The target was a DUF59 domain-containing protein from Actinomycetota.

Target sequence: MAENVTLTTKGSGDSESEDQEIIGIVWSTLSQVYDPELGIDLVSLGLIYDVSKDGDTVNIKMTLTTPGCPASENLPDMAQLSVSFALKDRAKVNLDVVWDPPWDVSMMNPDTAMGLGF

Starting minibinder sequence: SDDDDDDFTDRLLRELYDAMEEYQRADDENREKVKERIKEIIERIFDRADDDDDDDDDDRELIEKFAEFLIGNPQMFHTVYNFFRSLLNRS

Co-folded model of the target and the binder:
């Protein structure tokens, strides 16, 4: 009696699973980067508008709470460096600072906003 | 699970802080030497946080960029410190 052998070929499924893992790493990494003025991580602040992957490139769209604040102006570079370390050569990182929609306190994690008195 | 890991993390981050202070005081000749020390400390942080220390030009370039970011933006030290601490906790 021959044993049943299940052979599975998953080309496209493996690609989507790798993309989802990479995107998950990006979100986790950004949650470890803190705004120096507020002491709150970028994800809880609602500063990360989008994380997507296109081919070998991860695209991050983020904003800032206060345009022109000197401390905050370096947050995009910090975010990009942090994600570049976390991903190494698994993907290239492209990060864009966007201003539309303008950031608002309602974009914060609700528990975080409540802790600040909003 | 060992107290030695917490002590190592604290020492490594203290070394980074001290090197950053030394950079601020250094003249042009000594600044390059102190920058190399900062890069060596960041490399040790990356090696500790990652099991594979055979990474080639990508790690070297990234270490350089982190060092230059810190040197150019000392007000970001606590943000970088917390990020490096999160890497070294390996959670």
């Amino acid at each position: 009696m021959a044993e049943n052998v299940t052979l599975t070929t998953k080309g496209s499924g493996d690609s989507e699973s790798e993309d989802q893992e990479i995107i998950g790493i990006v979100w986790s990494t950004l949650s470890q980067v803190y705004d120096p003025e507020l002491g709150i991580d970028l994800v809880s602040l609602g500063l990360i508008y989008d994380v997507s992957k296109d081919g070998d490139t991860v695209n991050i769209k983020m904003t800032l709470t206060t345009p022109g604040c000197p401390a905050s102006e370096n947050l995009p570079d910090m975010a990009q460096l942090s994600v570049s370390f976390a991903l190494k050569d698994r993907a290239k990182v492209n990060l864009d600072v966007v201003w539309d929609p303008p950031w608002d306190v309602s974009m914060m994690n609700p528990d975080t906003a409540m802790g600040l008195g909003f | 699970s060992d107290d030695d890991d917490d002590d190592f993390t604290d020492r490594l981050l203290r070394e980074l802080y001290d090197a950053m202070e030394e950079y601020q005081r250094a003249d042009d000749e000594n600044r390059e030497k102190v920058k190399e020390r900062i890069k060596e400390i960041i490399e040790r942080i990356f090696d500790r946080a990652d099991d594979d220390d055979d990474d080639d030009d990508d790690d070297r370039e990234l270490i350089e960029k982190f060092a230059e970011f810190l040197i150019g933006n000392p007000q970001m030290f606590h943000t970088v410190y917390n990020f490096f601490r999160s890497l070294l906790n390996r959670s």

All structures and effects on binding described here were computed rather than measured.

The first mutant, Met20→Ala/His78→Gln/Ser86→Leu, left predicted binding about the same as in the starting design, which remained the running best. Binder positions 20 and 78 had no stable contact with the target before or after. Leu86, on helix 4, lay against target Gln32 as serine had.

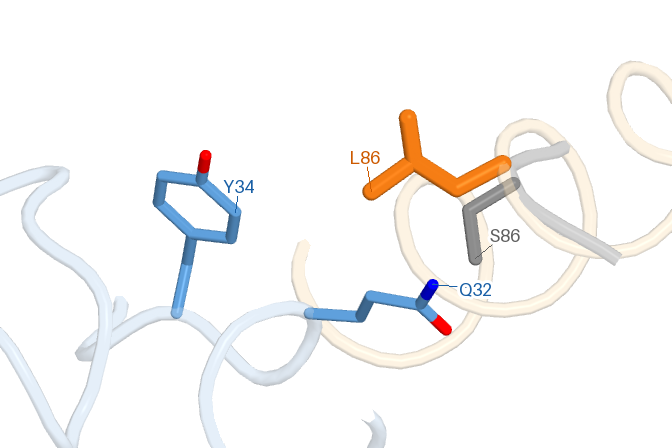
Ser86→Leu beside target Gln32 and Tyr34, with the old side chain gray, the new one orange and target residues blue. Throughout, dashed lines are the polar contacts of just the one model drawn; only those that persist from model to model count as bonds in the text.

With Phe46→Leu/Met76→Gln/Phe83→His/Ser86→Thr, predicted binding was far weaker. Binder Phe46 had touched target Phe85, while Met76 and Phe83 had both met target Met78. The mutant could not be placed reliably, so its contacts were unknown, but more polar side chains may have suited this hydrophobic surface poorly.

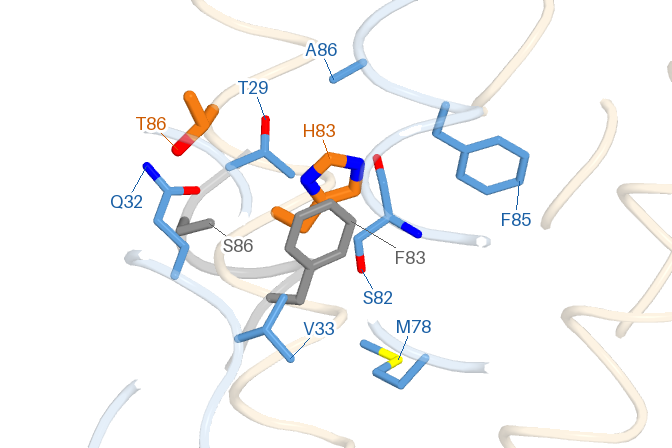
Phe83→His/Ser86→Thr with target Thr29, Gln32, Met78 and Ser82.

Predicted affinity decreased with Phe46→Asp/Asp50→Pro/Ser86→Glu. The salt bridge to target Lys88 passed from binder position 50 to Asp46, which still adjoined target Phe85, and Glu86 stayed on target Gln32. A charge beside an aromatic ring, or a proline in helix 2, could have been responsible.

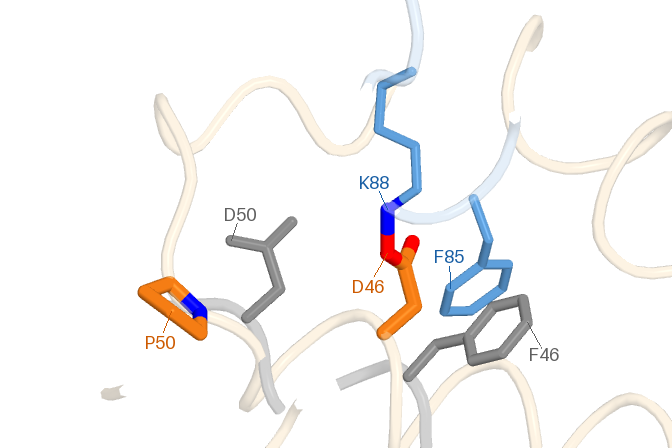
Phe46→Asp/Asp50→Pro near target Phe85 and Lys88.

Phe66→Leu/Phe69→Trp/Phe83→Ile was expected to hurt binding severely. Each original phenylalanine had contacted target Met78, and those at 66 and 69, on helix 3, had also covered target Leu81. No dependable complex emerged although the replacements were hydrophobic, suggesting that shape mattered too.

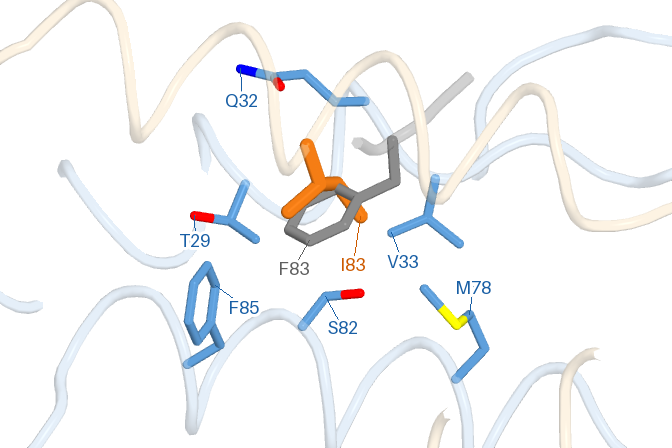
Phe83→Ile with target Thr29, Met78, Ser82 and Phe85.

A large decrease in predicted affinity followed Phe46→Leu/Asp55→Asn/Phe66→Ile. Binder Leu46 stayed on target Phe85 and position 55 remained outside the interface, but Ile66 touched target Phe85 instead of Met78 and Leu81. The binder also lost the Asp59 salt bridge to target Lys88 and the Thr79 hydrogen bond to target Tyr34. The shorter, branched isoleucine may have been unable to fill the ring's space.

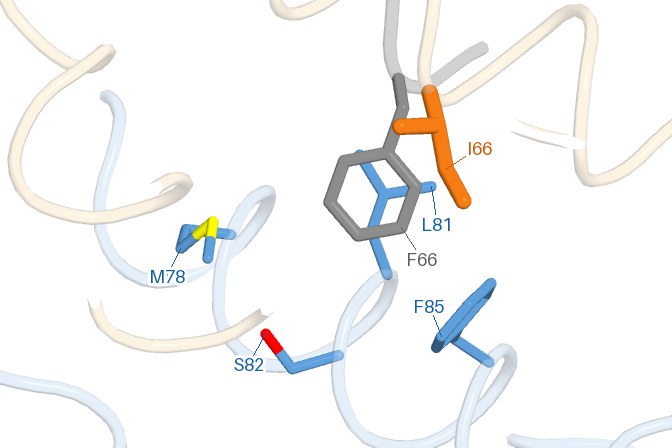
Phe66→Ile with target Met78, Leu81 and Phe85.

With Lys33→Arg/Asp50→His/Met76→Tyr, predicted binding was stronger, and this mutant became the running best. In a binder loop, Tyr76 kept methionine's contacts with target Pro36, Asn74 and Met78, and also reached target Leu75, hydrogen-bonding to its backbone. His50 exchanged the salt bridge for packing against target Ala86 and Lys88 and a hydrogen bond to the backbone of target Phe85, which binder Ile42 and Ile45 now touched. Arg33 made no lasting contact. Either new ring may have helped by combining packing with a hydrogen bond.

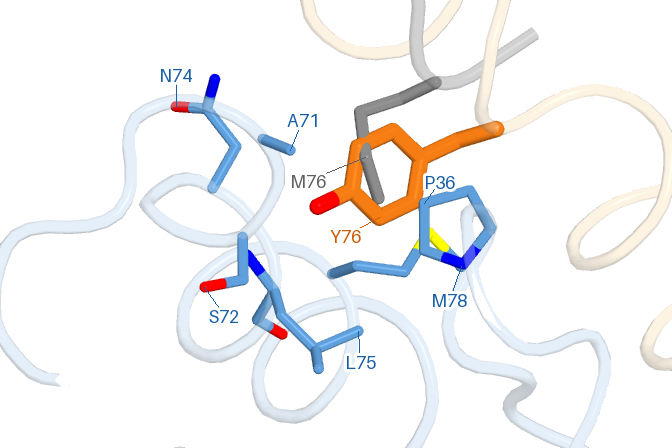
Met76→Tyr among target Pro36, Asn74, Leu75 and Met78.

Thr79→Ser/Phe84→Met/Ser91→Asn made little difference to predicted affinity and was not kept. Binder Ser79 preserved the hydrogen bond to the backbone of target Tyr34, though not threonine's contact with target Met78. Met84 took over the packing against target Phe85, and position 91 stayed unengaged.

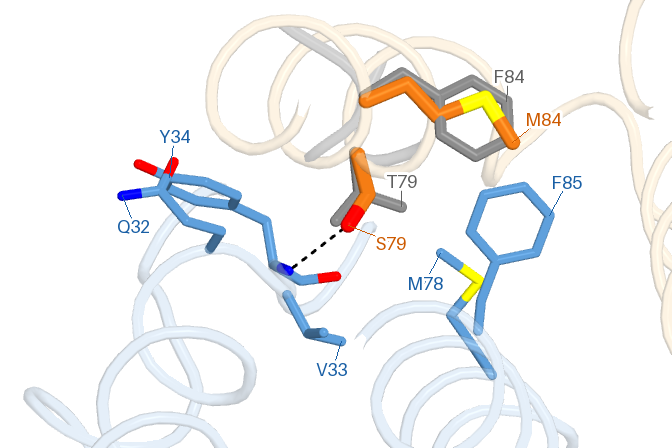
Thr79→Ser/Phe84→Met with target Tyr34, Met78 and Phe85.

Predicted affinity increased with Glu22→Asp/Thr79→Ser/Phe83→Leu/Ser86→Leu, which was carried forward as the running best. Binder Leu83 retained target Thr29 and Ser82 but gave up target Phe85 and Ala86. Ser79 kept its hydrogen bond and met target Val33, while Leu86 spanned target Ser28 and Gln32. Binder His78 and Asn82 gained contacts with target Tyr34 and Gln32, respectively; Asp22 had none. Because the mutations at 79 and 86 had each appeared in neutral mutants, the smaller residue at 83 may have let helix 4 settle differently, although it was never tested alone.

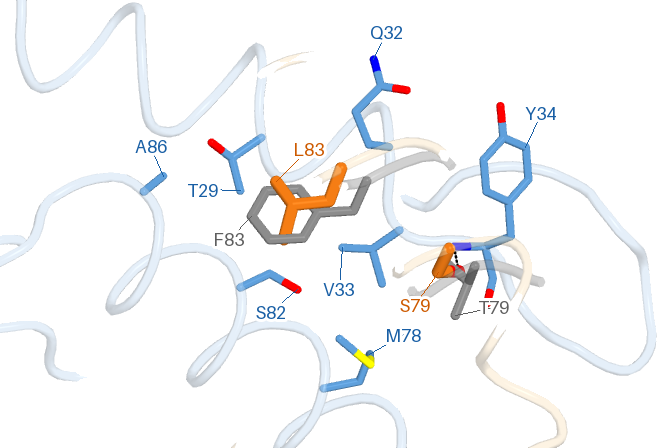
Thr79→Ser/Phe83→Leu with target Thr29, Val33, Tyr34 and Ser82.

Phe46→Lys/Phe66→Met/Leu86→Ala/Arg90→Trp gave much weaker predicted binding. Binder Met66 kept the same partners, but positions 46, 86 and 90 all disengaged, removing among other contacts the Arg90 hydrogen bond to the backbone of target Ala86. Target Phe85 also lost binder Ile42, Ile45 and the His50 hydrogen bond. Lysine at 46 was plausibly unwelcome beside that ring and the positive target Lys88.

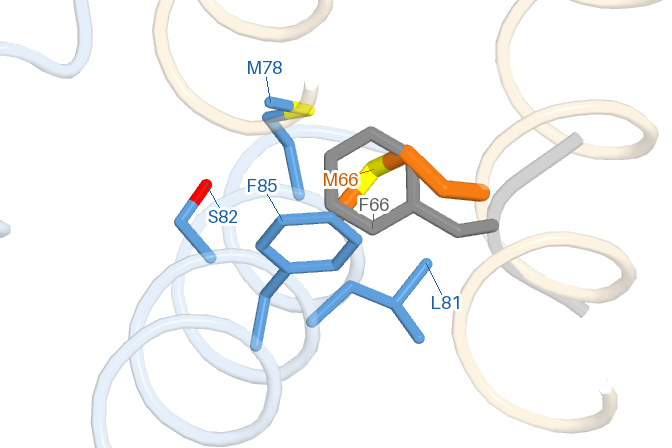
Phe66→Met beside target Met78, Leu81 and Phe85.

For Phe46→Arg/Leu62→Trp/Tyr76→Gln/Leu83→Pro, predicted affinity fell sharply, and the binding arrangement was too uncertain to interpret. The mutations removed the rings that had met target Phe85 and Leu75, added bulk near target Ser84, and put a helix-breaking proline opposite target Thr29 and Ser82. Any of these could have contributed.

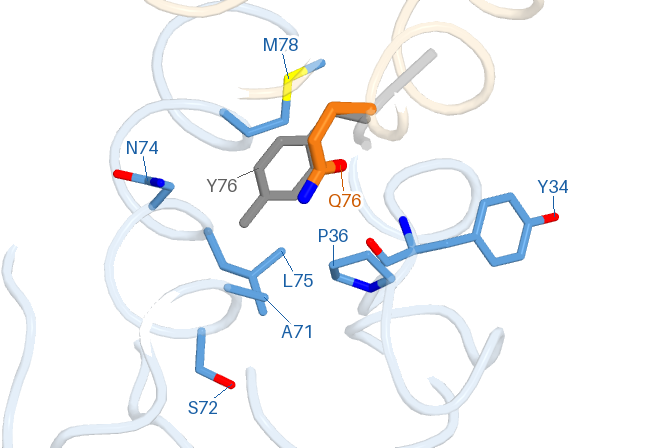
Tyr76→Gln with target Pro36, Asn74, Leu75 and Met78.

Arg48→Leu/Asp55→Leu/Pro74→Val/Arg90→Met was expected neither to help nor to hurt, and the running best stood. Only binder position 90 contacted the target. Methionine there grazed target Ile25 in place of arginine's hydrogen bond to target Ala86, which therefore seemed dispensable.

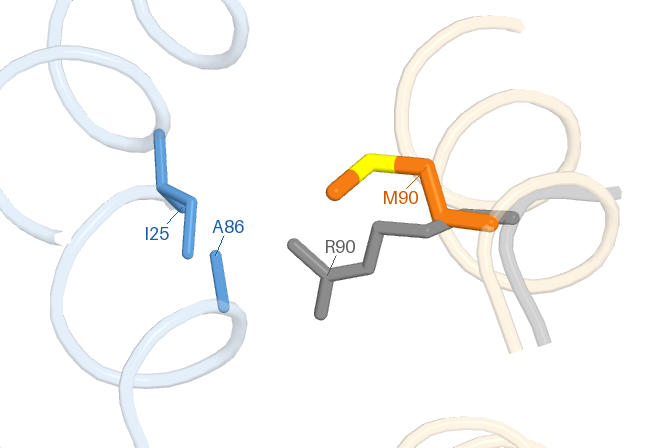
Arg90→Met near target Ile25 and Ala86.

Predicted binding was far weaker for Phe46→Tyr/His50→Ala/Leu83→Phe/Leu87→Phe. Binder Ala50 lacked the hydrogen bond to target Phe85, and Asp52 and Asp59 lost their salt bridges to target Lys88, although Tyr46 gained a backbone hydrogen bond with that lysine. Phe83 and Phe87 both lay against target Phe85 and Ala86, while binder His78 left target Tyr34. The added aromatic bulk apparently did not compensate for these losses.

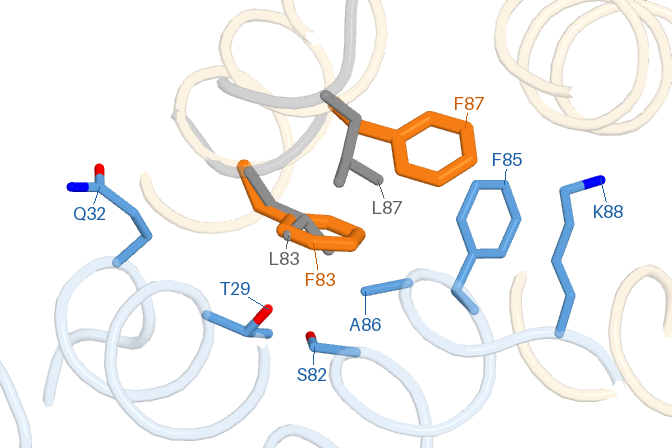
Leu83→Phe/Leu87→Phe with target Thr29, Ser82, Phe85 and Ala86.

After Asp7→Arg/Tyr23→Leu/Asp52→Glu/His78→Gln, predicted affinity was essentially unchanged, and the mutations were not retained. Binder positions 7 and 23 lay outside the interface. Glu52 touched target Lys88 without aspartate's salt bridge, and Gln78 no longer reached target Tyr34, suggesting that neither interaction was essential.

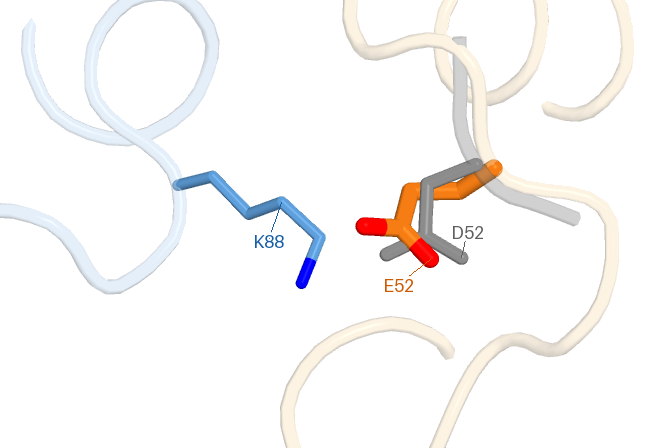
Asp52→Glu beside target Lys88.

His78→Gln/Val80→Ala/Leu86→Asn roughly matched the running best in predicted binding and did not replace it. Binder Gln78 again lost target Tyr34, and Ala80 only brushed target Met78, against which valine had rested. Asn86 gave up target Ser28 but hydrogen-bonded to target Gln32, perhaps offsetting the reduced packing.

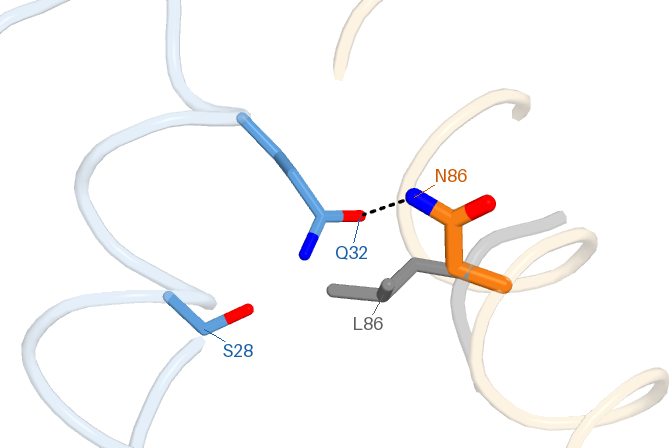
Leu86→Asn with target Ser28 and Gln32.

His50→Glu/Leu62→Tyr/Asn73→Tyr/Leu83→Gln was expected to hurt binding greatly. Binder Tyr62 extended from target Ser84 to Leu81 and Phe85, and Tyr73 maintained a hydrogen bond to target Asn74. However, Glu50 lost histidine's contacts, Gln83 lost target Thr29, and binder Ile42 and Ile45 left target Phe85. Loosening of helix 2 may have outweighed the gains on helix 3.

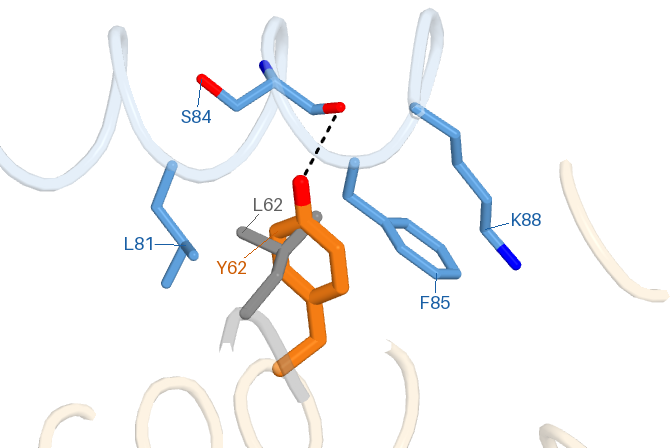
Leu62→Tyr near target Leu81, Ser84 and Phe85.

Phe46→Asp/Phe66→Ile/Tyr76→Asp/Leu83→Tyr decreased predicted affinity steeply. Of tyrosine's partners, binder Asp76 kept only target Met78, which Ile66 no longer reached. Asp46 formed a salt bridge to target Lys88, and Tyr83 a hydrogen bond to the backbone of target Ser82. These apparently could not make up for lost aromatic packing and new charges on a nonpolar surface.

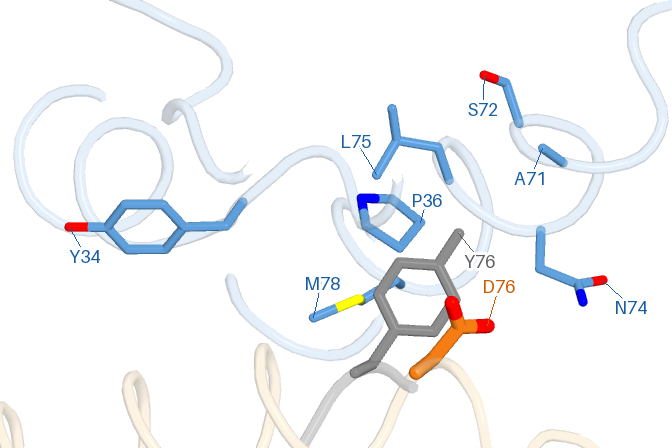
Tyr76→Asp among target Pro36, Asn74, Leu75 and Met78.

The best design overall combined Lys33→Arg/Asp50→His/Met76→Tyr with Glu22→Asp/Thr79→Ser/Phe83→Leu/Ser86→Leu. Its interface was modelled with confidence, and its predicted binding was far stronger than that of the starting design.

Final sequence: SDDDDDDFTDRLLRELYDAMEDYQRADDENRERVKERIKEIIERIFDRAHDDDDDDDDDRELIEKFAEFLIGNPQYFHSVYNLFRLLLNRS

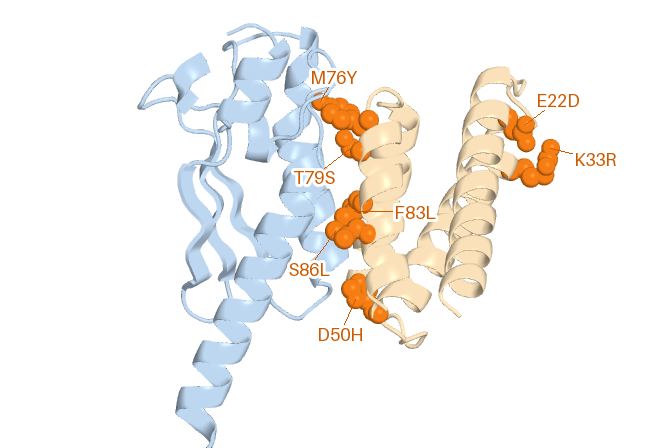
The final complex, with the target pale blue, the binder pale orange and side chains differing from the start as orange spheres.

Although mutations were only tested in groups, the predictions favored aromatic cover for target Met78, Leu81 and Phe85, supplied by binder Phe46, Phe66 and Phe69. They also favored rings able to hydrogen-bond to the target backbone, namely His50 and Tyr76. On helix 4, the preferred combination had a small hydroxyl side chain at 79, facing target Tyr34, and leucine at 83, against target Thr29 and Ser82. Binder positions 78, 84, 86 and 90 tolerated some variation. Changes to avoid, judging from mutants with weaker predicted binding, were charge at 46, glutamine or aspartate at 76, nonaromatic residues at 46 or 66, loss of His50, and proline in the interface helices.